Designing a nanobody against an archaeal dephospho-CoA kinase

How does a binder cover oily side chains when charged ones lie right beside them? Burying the first kind is favorable, but burying the second without a partner is costly. That was the problem posed by a patch of helix and strand on the GTP-dependent dephospho-CoA kinase of Methanospirillum hungatei JF-1. Every structure and binding effect described here was predicted by computation, not measured.

The target sequence: MRILPARHRQLFKEPFGTLFHSFEEVLKFLPGKTVFSVGDVVTANLLRAGRPPEVAIVDGHTMRQPYPGVNIPEYHQLLVKNPAGGLTEDLIDATQIAASRQGTVIQVEGEEDLAVVPLAMHAPLGTVILYGQPGEGVVLLSITPAMKKRAEELFTCFEEVSTPTAREVFNI

The starting nanobody, 126 residues long: EVQLVESGGGLVQPGGSLRLSCAASGRPIDFLTMAWYRQAPGKGRELVAGISVLNRTNYADSVKGRFTISRDNAKNTLYLQMNSLRPEDTAVYYCAAGPRVTTDGEPYPESEFDYWGQGTLVTVSS

Numbering ran sequentially along each chain, not by an antibody scheme. Substitutions were always made in the binder, on the best design so far, called the template. The first template was the starting nanobody, which could not be placed reliably on the target.

1. With D30S/F31Y/R100W/V101L, predicted binding was weaker. The binder's CDR1 and CDR3 loops each lost a charge, but with no dependable pose before or after, contacts could not explain the decline.

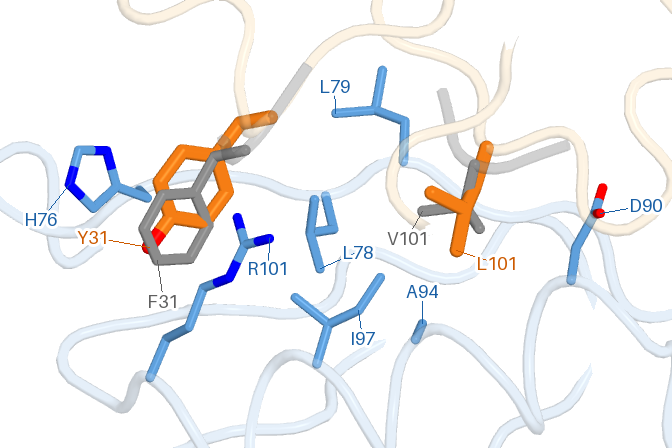
Binder substitutions V101L and F31Y, with old side chains gray, new ones orange, and target residues, including L78, L79 and I97, blue. Only one of the repeated predictions is pictured each time, with dashes for its possible hydrogen bonds; the discussion ignores those that don't recur across predictions.

2. Computed binding also went down with F31S/R56F/V101N/T102N. Two hydrophobic side chains became polar and CDR2 traded an arginine for an aromatic ring, while the placement stayed uncertain.

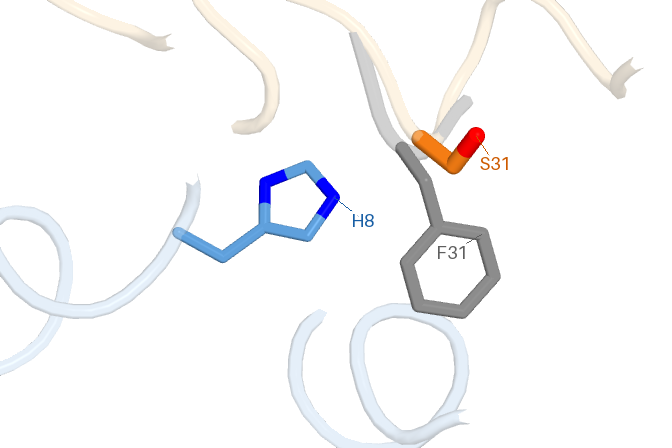
F31S with target H8, the old binder overlaid on the new pose.

3. D30R/V53A/R100W/T102Y reduced predicted binding. Reversing a CDR1 charge, trimming a CDR2 side chain and adding aromatics to CDR3 produced no convincing pose.

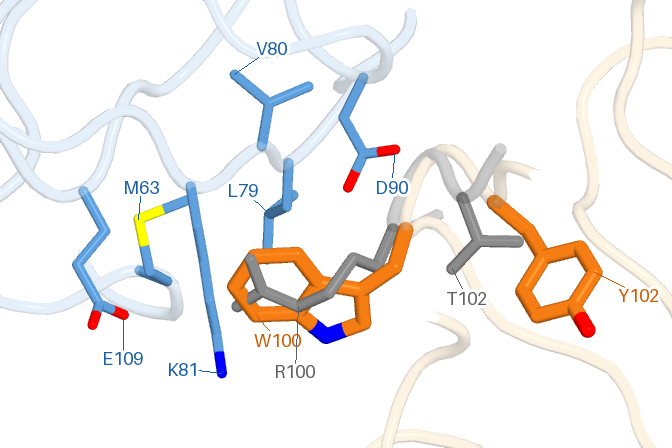
R100W and T102Y with target L79, K81, D90 and E109.

4. R56H/P99Y/V101F/T103L gave weaker predicted binding. CDR3 became bulkier and more hydrophobic, yet it found no definite place on the target.

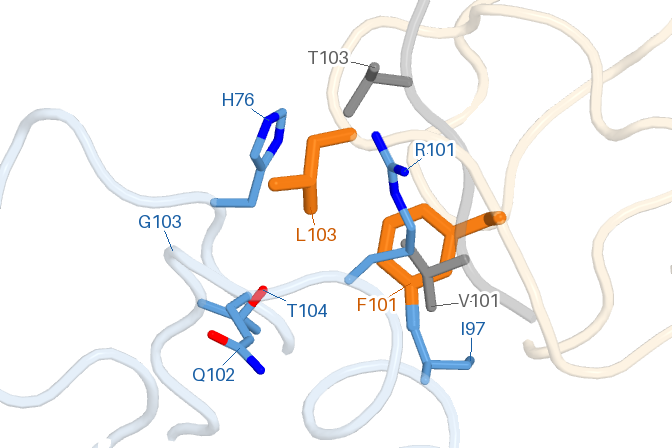
V101F and T103L with target H76, I97 and R101, the old binder overlaid on the new pose.

5. For F31L/V53D/T102Y/E112Y, computed binding went down. All three loops changed, but the complex remained too uncertain to interpret, and the starting nanobody was still the template.

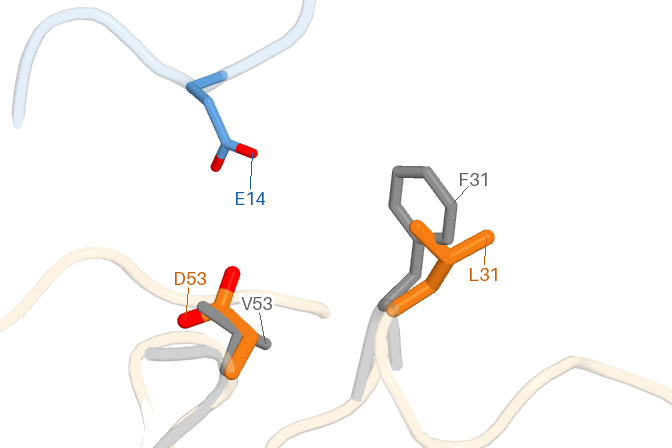
F31L and V53D with target E14, the old binder overlaid on the new pose.

6. D30E/V53L/T103G greatly improved predicted binding, and this design became the template. A well-defined pose appeared along the target's helix. In CDR1, E30 lay against target R101 and made a backbone hydrogen bond with it. In CDR2, L53 met target I97, and in CDR3, G103 made a backbone hydrogen bond with target D90. Removing the branched threonine may have let CDR3 approach the helix, though no substitution was tested alone.

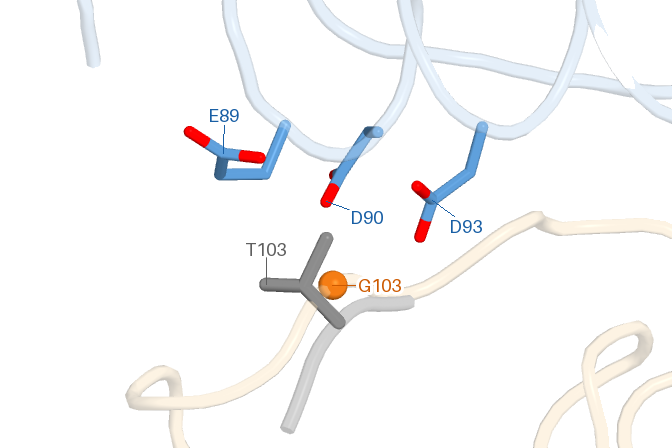
T103G with target E89, D90 and D93.

7. With E30Y/R100L/V101I, computed binding fell sharply. The pose became uncertain again. In the template, binder R100 had rested on target L79 and formed a salt bridge with E109, despite the target's positive K81 nearby. Binder V101 had nestled against target L78, V80 and D90, pairing its backbone with that of L79. Leucine could not keep the salt bridge, and isoleucine may have crowded the valine's niche.

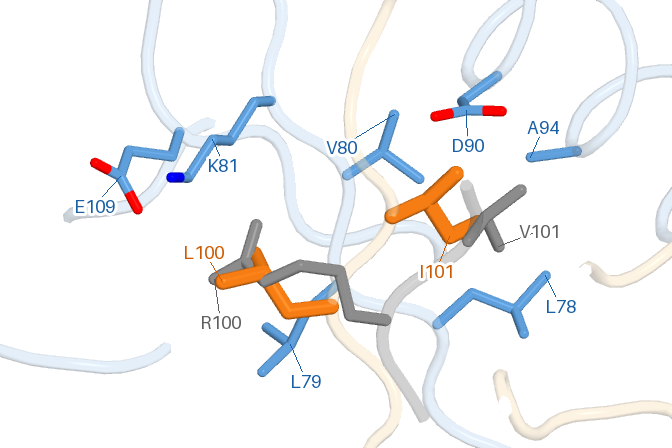
V101I and R100L with target L78, L79, V80 and E109.

8. E30R/F31Y/L53P/P107Y made predicted binding much weaker. No reliable pose survived. Binder F31 had fitted against target H76, L78 and R101, whereas P107 had no lasting contact. An added hydroxyl may have suited the ring's surroundings poorly, and arginine at position 30 may have repelled target R101.

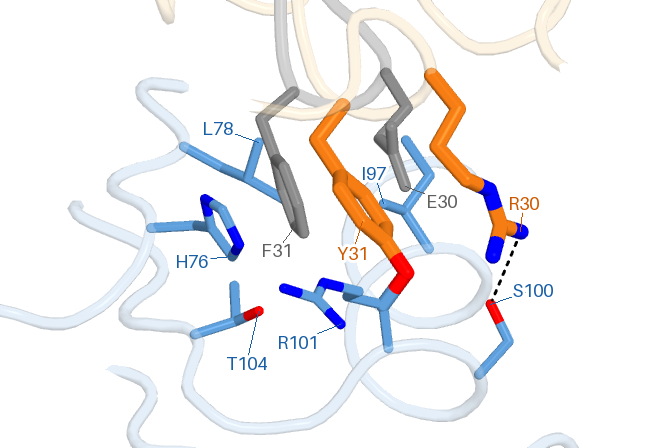
F31Y and E30R with target H76, L78, I97 and R101.

9. Predicted binding was greatly reduced by E30R/G103S/P109R/E112D. The binder again lost its defined position. Its P109 had made no steady contact and E112 had only grazed target K81, while E30 and G103 had both hydrogen-bonded to the helix. E30R, shared with the previous design, was a plausible but unproven cause.

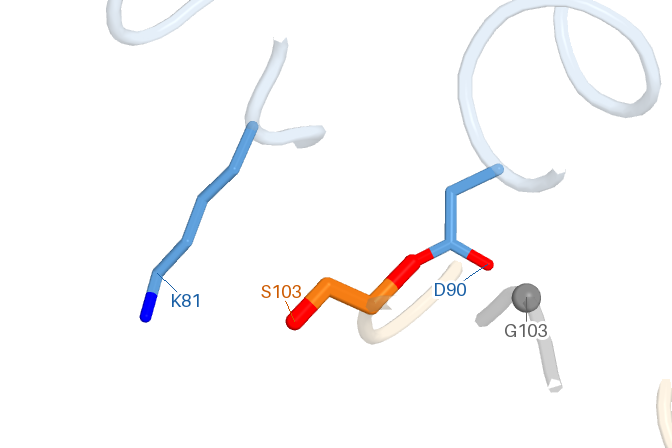
G103S with target K81 and D90, the old binder overlaid on the new pose.

10. E30D/L53P made predicted binding much stronger, and both substitutions entered the template. The restored D30 kept the backbone hydrogen bond with target R101 but no longer leaned against it. P53 kept the contact with target I97 and added its own backbone hydrogen bond with R101. Binder V101 gained contact with target I97 and lost V80 and D90. Proline may have stiffened CDR2 in a suitable shape, which suggested that design 8 had suffered from its other substitutions.

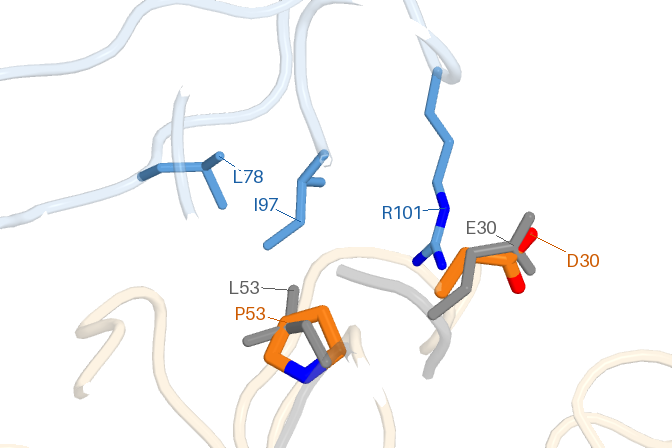
L53P and E30D with target L78, I97 and R101.

11. After P53V/L54F/V101T, computed binding dropped steeply. The pose could no longer be trusted. Binder L54 had lain along the helix at target D93, Q96 and I97, where phenylalanine may have been too large. The design also gave up the rigid proline and put a hydroxyl where binder V101 had met the hydrophobic target residues L78 and I97.

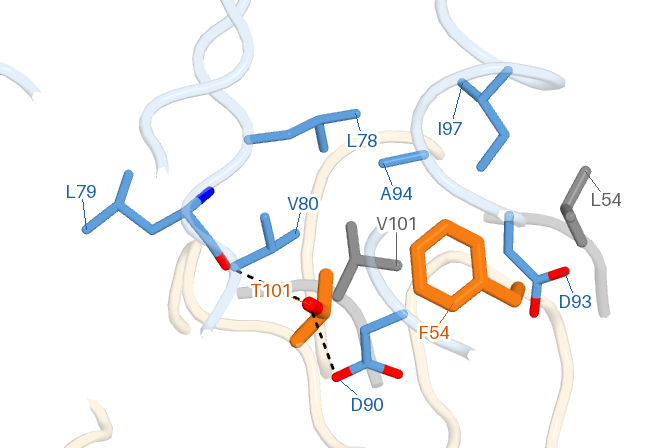
V101T and L54F with target L78, L79, D93 and I97.

12. F31Q/P99E left predicted binding far weaker. The placement was again unresolved. Binder F31 had covered target H76, L78, I97 and R101, while P99 in CDR3 had touched target L79 and bonded to it backbone to backbone. Polar or charged replacements probably matched these largely nonpolar contacts poorly, although their effects could not be separated.

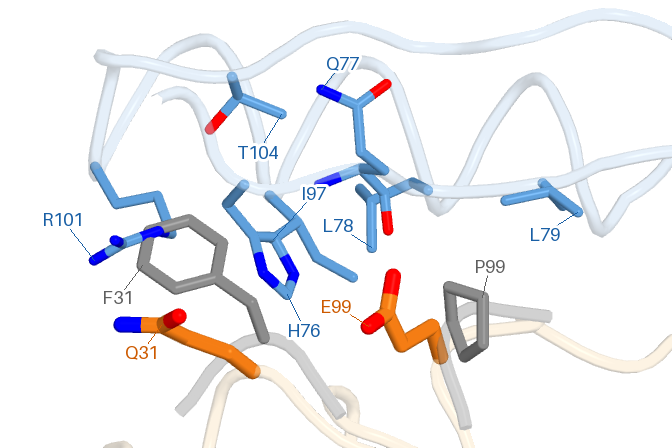
F31Q and P99E with target H76, L78, L79 and I97.

13. With P28T/R100I/V101N, predicted binding was heavily reduced. No clear pose remained. In CDR1, P28 had rested on target H76. Isoleucine at binder position 100 could not pair with the charge of target E109, and asparagine at 101 was probably too polar for target L78 and I97.

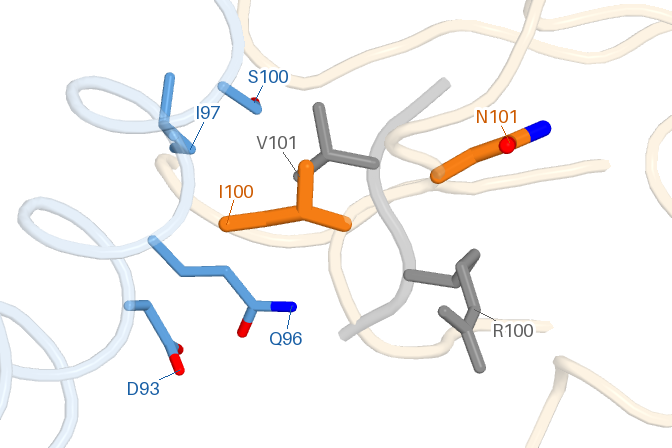
R100I and V101N with target D93, Q96 and I97, the old binder overlaid on the new pose.

14. With T102V/G103S/E106R/P109R, computed binding went up, and the design became the template. Binder S103 kept the backbone hydrogen bond with target D90, added one to D93, and settled against E89 and D93. Binder V101 regained target V80 and D90 while releasing I97. The other new residues offered little: V102 only brushed target D90, R106 had no steady partner, and R109 sat near the like charge of target K81. Serine was thus the likeliest contributor, though it was not isolated. G103S and P109R had also appeared in design 9, strengthening the suspicion of E30R there.

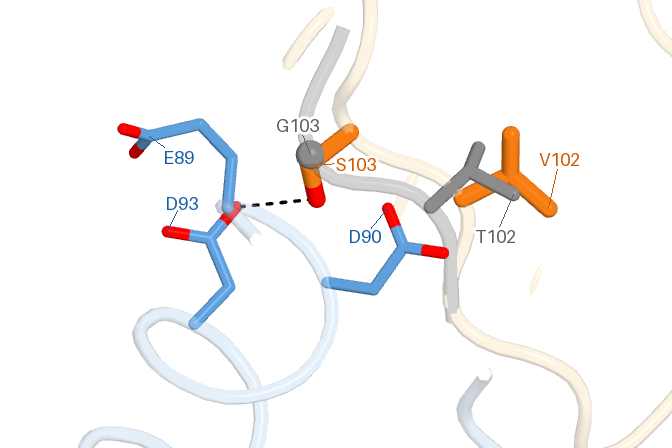
G103S and T102V with target E89, D90 and D93.

Design 14 was the best overall, with a confidently modelled interface and far stronger predicted binding than the start, from which it differed by V53P/T102V/T103S/E106R/P109R.

Its sequence: EVQLVESGGGLVQPGGSLRLSCAASGRPIDFLTMAWYRQAPGKGRELVAGISPLNRTNYADSVKGRFTISRDNAKNTLYLQMNSLRPEDTAVYYCAAGPRVVSDGRPYRESEFDYWGQGTLVTVSS

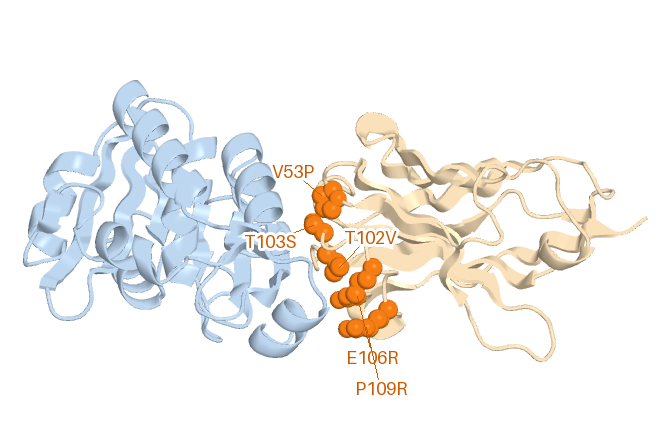
The final complex, with the target pale blue, the binder pale orange and side chains that differ from the start as orange spheres.

So what did this target want? Along its strand, the predictions favored binder P99 and V101, compact nonpolar residues whose backbones paired with target L79, and between them R100, reaching target E109. Over target H76, L78 and I97, they favored the ring of F31, with P28 alongside. On the helix, they favored P53 and L54 against target I97, an acidic residue at position 30 beside target R101, and a small residue at 103, where serine joined binder R56 in engaging target D93.

The predictions disfavored designs with arginine at binder position 30, polar side chains at 31, 99 or 101, extra bulk at 54 or 101, or no positive charge at 100. Because substitutions always came in groups, each preference remained an inference.